Biochemist: The site on this BON domain-containing protein from Thermomonosporaceae is rich in arginine, with acidic residues scattered among the positive charges. How does an antibody Fv settle onto such a mixed, polar surface?

The target is: MTDVPGYLAAHIQERLAAVAHELGIRVDVHGDVVYLRGEVVTEERRRAVEDAARGAAEGHRIRNEVSVVSAREPEGEETLS

The starting Fv is: VH: QVQLQQSGAELVRPGTSVKISCKASGYDFADYLMGWVKQRPGHGLEWIGDILPVDGITNYNEKFKGKATLTADTSSSTAYMQLSSLTSEDSAVYFCATEKKRRLYWGQGTTLTVSS VL: DIQMTQSSSSFSVSLGDRTTITCKASEDVSKDLAWFQQKPGNAPRLLISGASTLQTGVPSRFSGSGSGKDYTLSITSLQTEDVATYYCQQYYSNIFTFGGGTKLEIK

Modelled complex:
Amino acid sequence: MTDVPGYLAAHIQERLAAVAHELGIRVDVHGDVVYLRGEVVTEERRRAVEDAARGAAEGHRIRNEVSVVSAREPEGEETLS
Amino acid sequence: QVQLQQSGAELVRPGTSVKISCKASGYDFADYLMGWVKQRPGHGLEWIGDILPVDGITNYNEKFKGKATLTADTSSSTAYMQLSSLTSEDSAVYFCATEKKRRLYWGQGTTLTVSS
Amino acid sequence: DIQMTQSSSSFSVSLGDRTTITCKASEDVSKDLAWFQQKPGNAPRLLISGASTLQTGVPSRFSGSGSGKDYTLSITSLQTEDVATYYCQQYYSNIFTFGGGTKLEIK
Repeated sequence: MTDVPGYLAAHIQERLAAVAHELGIRVDVHGDVVYLRGEVVTEERRRAVEDAARGAAEGHRIRNEVSVVSAREPEGEETLS
Repeated sequence: QVQLQQSGAELVRPGTSVKISCKASGYDFADYLMGWVKQRPGHGLEWIGDILPVDGITNYNEKFKGKATLTADTSSSTAYMQLSSLTSEDSAVYFCATEKKRRLYWGQGTTLTVSS
Repeated sequence: DIQMTQSSSSFSVSLGDRTTITCKASEDVSKDLAWFQQKPGNAPRLLISGASTLQTGVPSRFSGSGSGKDYTLSITSLQTEDVATYYCQQYYSNIFTFGGGTKLEIK
């Protein structure tokens, strides 16, 4: 914890992990806005990240800059469907 | 106390470029998004894009990619929008705007007229 | 790109009347919706954000409601200073879009 924006960003990061189950999302705070940055595999998960962040935003607007990217199936071991 | 002062009206020829400025005062310019809006008669308001001055990261309406280029100079607290390859469709009033503490502050508008 | 449609381009309204302005999004915008007022020669003024959150200094006769794709701005007792054009705007996506505007006039 170094300053108010850094404390808020860390708090939101913690909530993203706990509520949205996303560990790779970067949170930045500038002015009255929380910026969410990174990648998820579906729009549903992108929205879940934003919703989780709203729960701890402390009056900040959310700017959701998280990208939706398709997961590629790795070569090698694969489970049966 | 927050003020956005835009550069003056421009009358320019098609095919040229123009750079509109928005000088900010009364707040920490670097930490707040600066947005740009186009207004033509009969076409309402169109969001062009925004920039976060501290890191220079921009976000554009796809319609304006290649037309508008947003920059910011934190040392002068001034945001810029360059419009290129001007046509009559670019004739409009252009506004800069920023949000602080849930209030939106607008520049006075810059009228651009593109005339042959 | 989410299109915002305001079905009425203008209304003629009597002073003191209640009026409503509607706005329809082409996609669910999850209440990330703002309403602006603009008078001739002036920049737009933010009235409402979050579909229903009234901005500081905006008279309480203004209110907003809606969810999903359908949103409404209400004015419960129209005053002379409310004659203006009203725009909705979605900010659900980072590509913001505005409705075409609805002009209120006095009969």

Structural biologist: We can compare mutants one by one with the best design so far, the parent. Every structure and outcome here is a computer prediction, with binding judged from a modelled interface and never measured. H: and L: mark the antibody's heavy and light chains, each numbered sequentially, and unprefixed residues are the target's.

Biochemist: What does H:N59→R do, in CDR-H2?

Structural biologist: Predicted binding is weaker. The asparagine only grazes R63, and the mutant cannot be placed reliably. Putting one arginine beside another plausibly causes repulsion, but that is an inference.

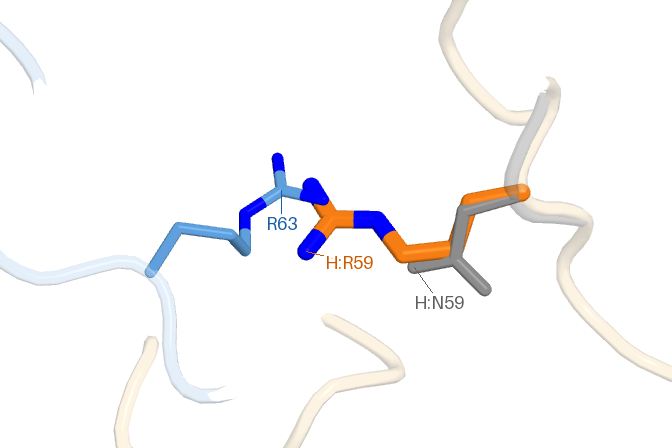
H:N59→R overlaid on the parent's pose near R63, with the old side chain gray, the new one orange and target residues blue. Each close-up shows one of several predicted models, with close polar atoms joined by dashes; some don't hold up in repeat predictions, and the text doesn't count them.

Biochemist: And H:I57→R, in the same loop?

Structural biologist: It scores level with the parent, which we keep. The isoleucine hardly reaches R37. In a shifted pose, the arginine rests on Y35 and forms a salt bridge with E65, but also brings its charge close to R37. Gain and penalty may cancel.

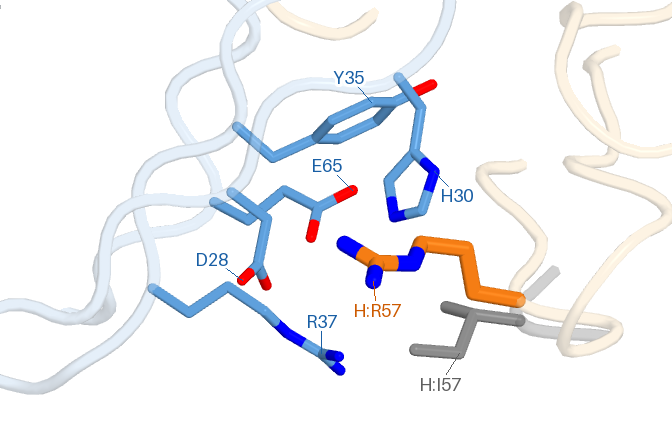
H:I57→R with D28, H30, Y35, R37 and E65.

Biochemist: What about H:Y32→L in CDR-H1, together with L:Y92→H in CDR-L3?

Structural biologist: That mutant is less likely to bind, by the model. In the parent, H:Y32 lies against G31 and L:Y92 brushes R47. With both tyrosines replaced, no dependable pose emerges, and I cannot say which mutation is responsible.

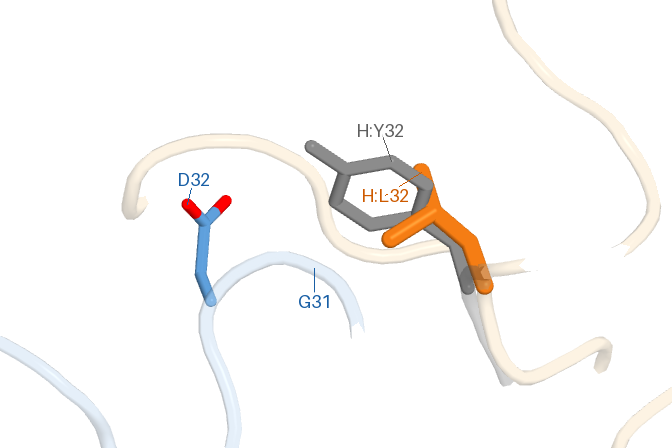
H:Y32→L overlaid on the parent's pose, beside G31 and D32.

Biochemist: Suppose we take H:D31→S, in CDR-H1.

Structural biologist: It is expected to reduce affinity. The aspartate hydrogen-bonds to H30, and its backbone pairs with that of G31. Serine could in principle keep the backbone bond, yet the mutant's placement is uncertain, suggesting that the carboxylate's reach or charge matters.

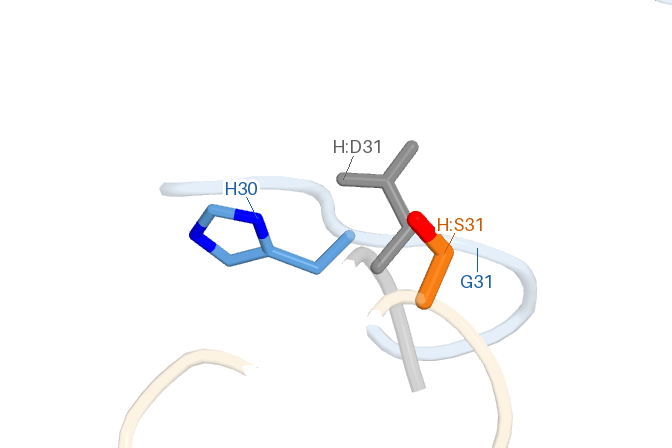
H:D31→S beside H30 and G31.

Biochemist: How does H:R102→S fare, in CDR-H3?

Structural biologist: It scores below the parent. The arginine hydrogen-bonds to the backbone of G59, in a target loop. Serine is probably too short to do the same, though the model offers no trustworthy pose to check.

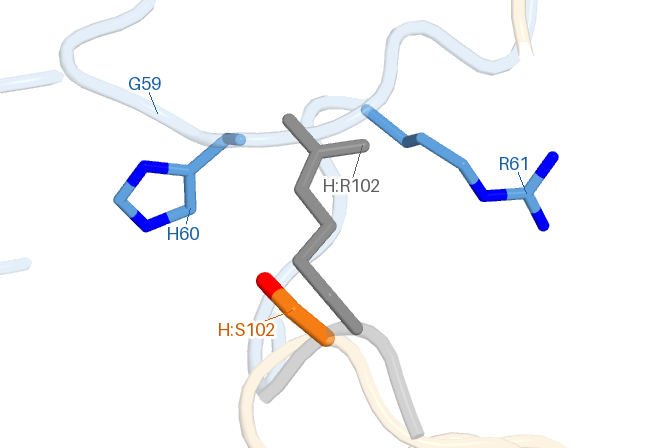
H:R102→S overlaid on the parent's pose, near G59, H60 and R61.

Biochemist: What happens with L:Y91→G, in CDR-L3?

Structural biologist: Predicted binding is far stronger, and this mutant becomes the parent. The tyrosine makes only glancing contact with R61, whereas the glycine hydrogen-bonds to it through the backbone. The pose shifts: L:D32 gains a salt bridge with R61, the backbone of L:Y92 bonds to R54, and H:D31 adds a bond to the G31 backbone. I infer that the ring was in the way, and removing it lets the target's arginines reach the light chain's oxygens.

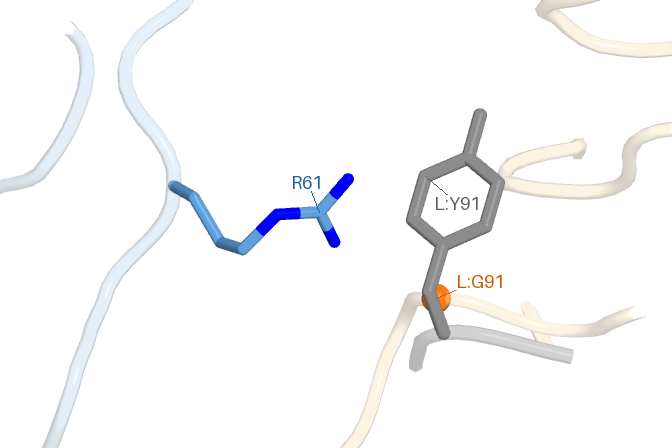
L:Y91→G at R61, with the old binder overlaid on the new pose.

Biochemist: On that parent, what about H:Y32→R with H:L52→R, in CDR-H1 and CDR-H2?

Structural biologist: The pair is expected to give a weaker binder. H:R32 looks comfortable, keeping the tyrosine's contact with G31 while adding a hydrogen bond to its backbone and a salt bridge with D32. H:R52 lies on H30 and Y35 as the leucine does, but carries positive charge toward R37. The H:D55 salt bridge with R37 disappears, as do the backbone pairing of H:D31 with G31 and the packing of H:L33 on Y35. Repulsion at H:R52 is a reasonable suspect, but neither mutation appears alone.

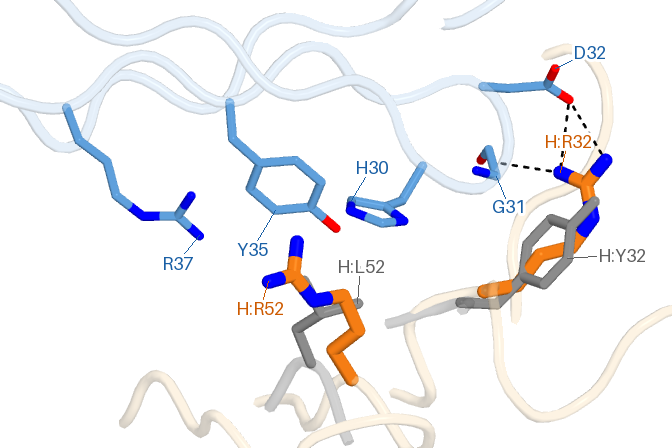
H:L52→R and H:Y32→R among H30, G31, D32, Y35 and R37.

Biochemist: And H:Y32→H by itself?

Structural biologist: This is expected to enhance affinity, so it is carried forward with L:Y91→G. Where tyrosine leans on G31, histidine sits against D32 and hydrogen-bonds to it. H:D31 lets go of H30 and switches its backbone pairing from G31 to D32, while H:L33 gains contact with V33. A compact ring that can donate a hydrogen bond seems well suited to this acidic loop.

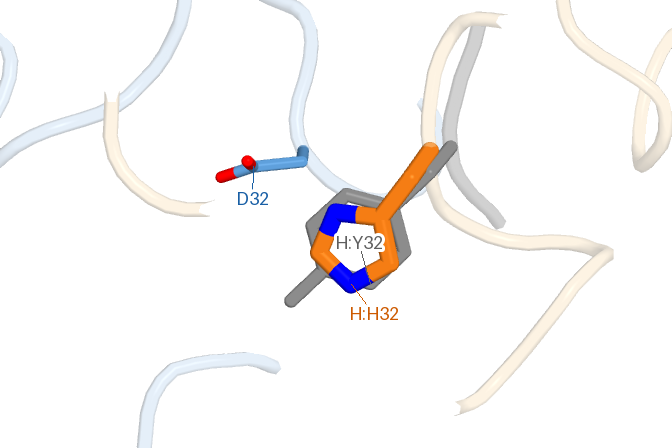
H:Y32→H at D32, with the old binder overlaid on the new pose.

Biochemist: Does H:E99→D, in CDR-H3, change anything?

Structural biologist: Predicted binding is essentially unchanged, and the parent stays. Either acid forms the salt bridge with R61, so the charge appears to tolerate a shorter side chain. H:N59 loses its packing on R63 without evident cost.

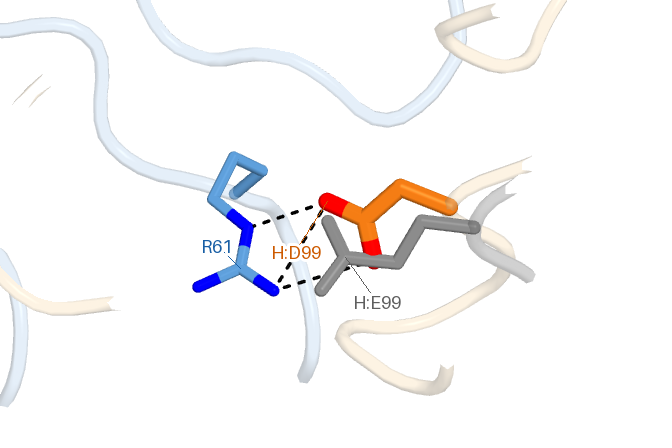
H:E99→D beside R61.

Biochemist: What of H:L33→V in CDR-H1, combined with H:R102→Q?

Structural biologist: That mutant scores far below the parent. The leucine packs against V33 and R61, while the arginine sits near the like charges of R54 and R61. Removing that charge might sound helpful, but the Fv adopts a different pose altogether, with the valine on Y7, L8 and H11 and the glutamine on D3. Either mutation, or both, could have undone the original fit.

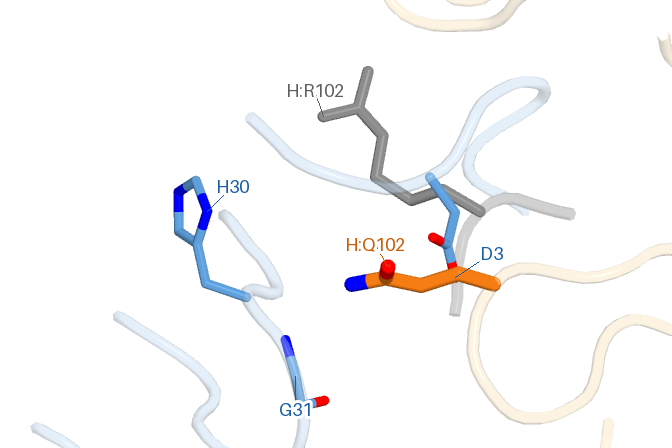
H:R102→Q with D3, H30 and G31, the old binder overlaid on the new pose.

Biochemist: And swapping isomers, H:L52→I?

Structural biologist: Predicted binding is much weaker. Leucine contacts H30, V33 and Y35, but isoleucine misses V33. CDR-H1 also slips back: H:H32 loses its hydrogen bond to D32, and H:D31 returns to its earlier bonds with H30 and G31. Branching nearer the backbone probably fits this strand surface less well, despite the similar hydrophobicity.

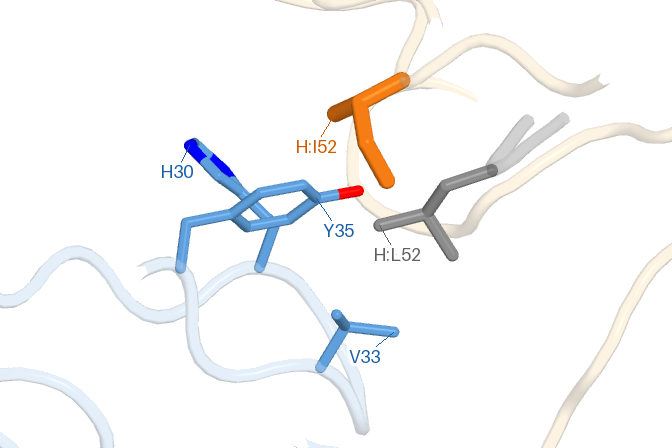
H:L52→I against H30, V33 and Y35.

Biochemist: Back in CDR-L3, what does L:Y92→S do?

Structural biologist: By the model, it is less likely to bind. The tyrosine now lies along the target's helix, over R47, E50 and R54, and hydrogen-bonds to D51. Serine keeps only the backbone bond to R54. The pose shifts, and H:H32 again loses its bond to D32. Unlike the ring removed next door, this one seems to provide useful surface.

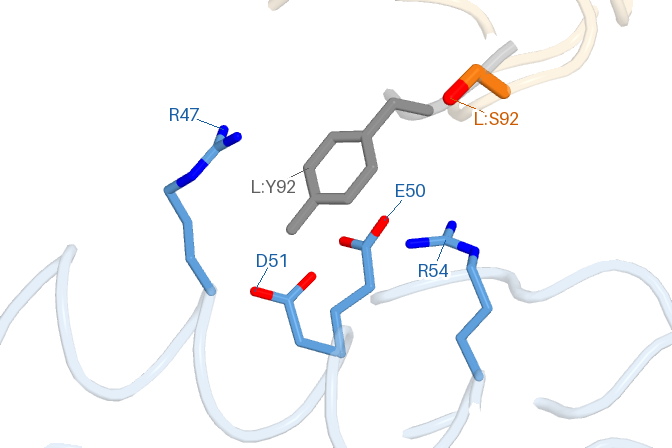
L:Y92→S beside R47, E50, D51 and R54.

Biochemist: How about H:D50→R in CDR-H2, along with H:R102→S?

Structural biologist: It is expected to be a much weaker binder, and no credible pose is found. H:D50 forms a salt bridge with R63, so reversing its charge presumably turns attraction into repulsion. But H:R102→S, which removes the arginine near R54 and R61, already scored below the starting design on its own, so the blame cannot be apportioned.

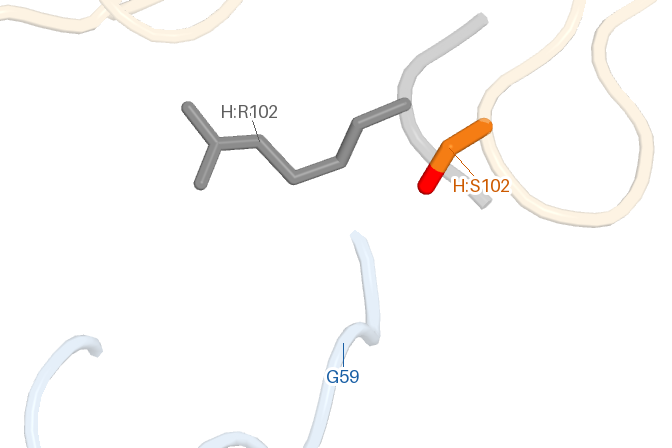
H:R102→S overlaid on the parent's pose, near G59.

Biochemist: What is the result of H:N59→A?

Structural biologist: It scores well below the parent, a large drop. Asparagine packs on R63 here, while alanine scarcely reaches it, and CDR-H1 once more loses its hydrogen bonds to D32. The R63 packing also vanished harmlessly with H:E99→D, so that contact alone does not explain the drop. The CDR-H1 rearrangement may matter more, though its cause is unclear.

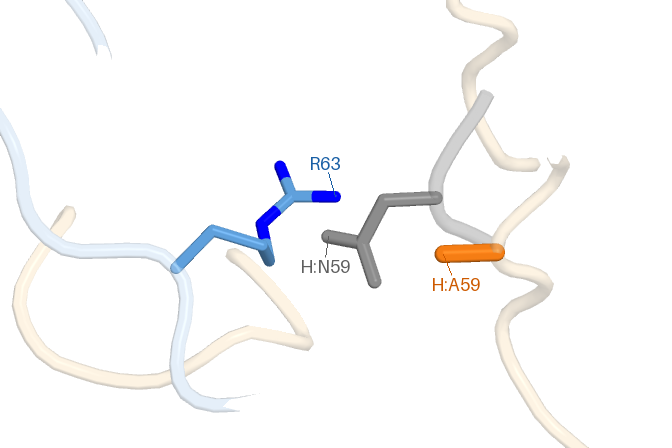
H:N59→A beside R63.

Biochemist: And H:V54→L in CDR-H2, together with H:E99→D?

Structural biologist: Predicted binding is stronger, and both mutations are kept. Leucine packs on H30 as valine does, and aspartate preserves the R61 salt bridge. H:N59 loses its packing on R63, but H:K101 gains packing and a salt bridge with D32, plus a hydrogen bond to the E58 backbone. Since H:E99→D alone is neutral on this same parent, the gain probably comes from the larger leucine or from the combination.

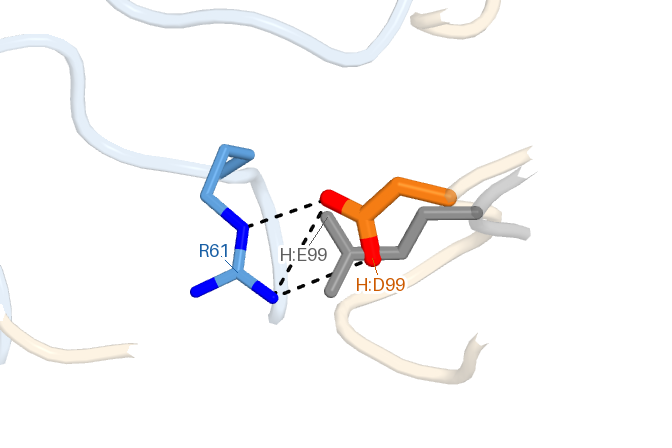
H:E99→D beside R61, in the double mutant.

Biochemist: Which design comes out best overall?

Structural biologist: That last mutant, carrying L:Y91→G, H:Y32→H, H:V54→L and H:E99→D. It scores far above the starting design, and its interface is confidently predicted.

Its sequence is: VH: QVQLQQSGAELVRPGTSVKISCKASGYDFADHLMGWVKQRPGHGLEWIGDILPLDGITNYNEKFKGKATLTADTSSSTAYMQLSSLTSEDSAVYFCATDKKRRLYWGQGTTLTVSS VL: DIQMTQSSSSFSVSLGDRTTITCKASEDVSKDLAWFQQKPGNAPRLLISGASTLQTGVPSRFSGSGSGKDYTLSITSLQTEDVATYYCQQGYSNIFTFGGGTKLEIK

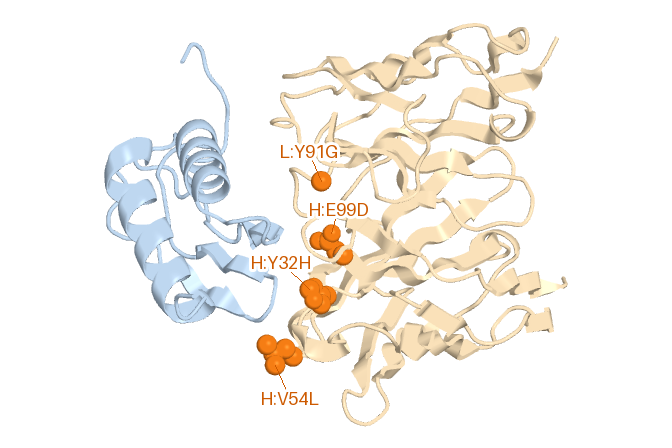
The final complex, with the target pale blue, the binder pale orange and side chains that differ from the start as orange spheres.

Biochemist: So what does this target want from a binder?

Structural biologist: The predictions favor meeting its arginines with oxygens: H:D50 at R63, either acid at H:99 for R61, L:D32 at R54 and R61, and L:E27 at R47. Glycine at L:91 seems to make room for backbone hydrogen bonds, while tyrosine at L:92 covers the helix.

At the G31–D32 loop, they favor H:D31, the hydrogen-bonding H:H32 and the positive H:K101. Leucines at H:33, H:52 and H:54 cover the strand surface around H30, V33 and Y35, with shape mattering especially at H:52. H:N59 and H:R102 are best retained, as every mutant replacing either scores below its parent.

The predictions argue against a bulky ring at L:91, trimming L:Y92, and arginine in CDR-H2 facing R37 or R63, which at best breaks even. They also caution against adding up favorable contacts, since a mutant can gain a salt bridge and still be predicted to bind more weakly.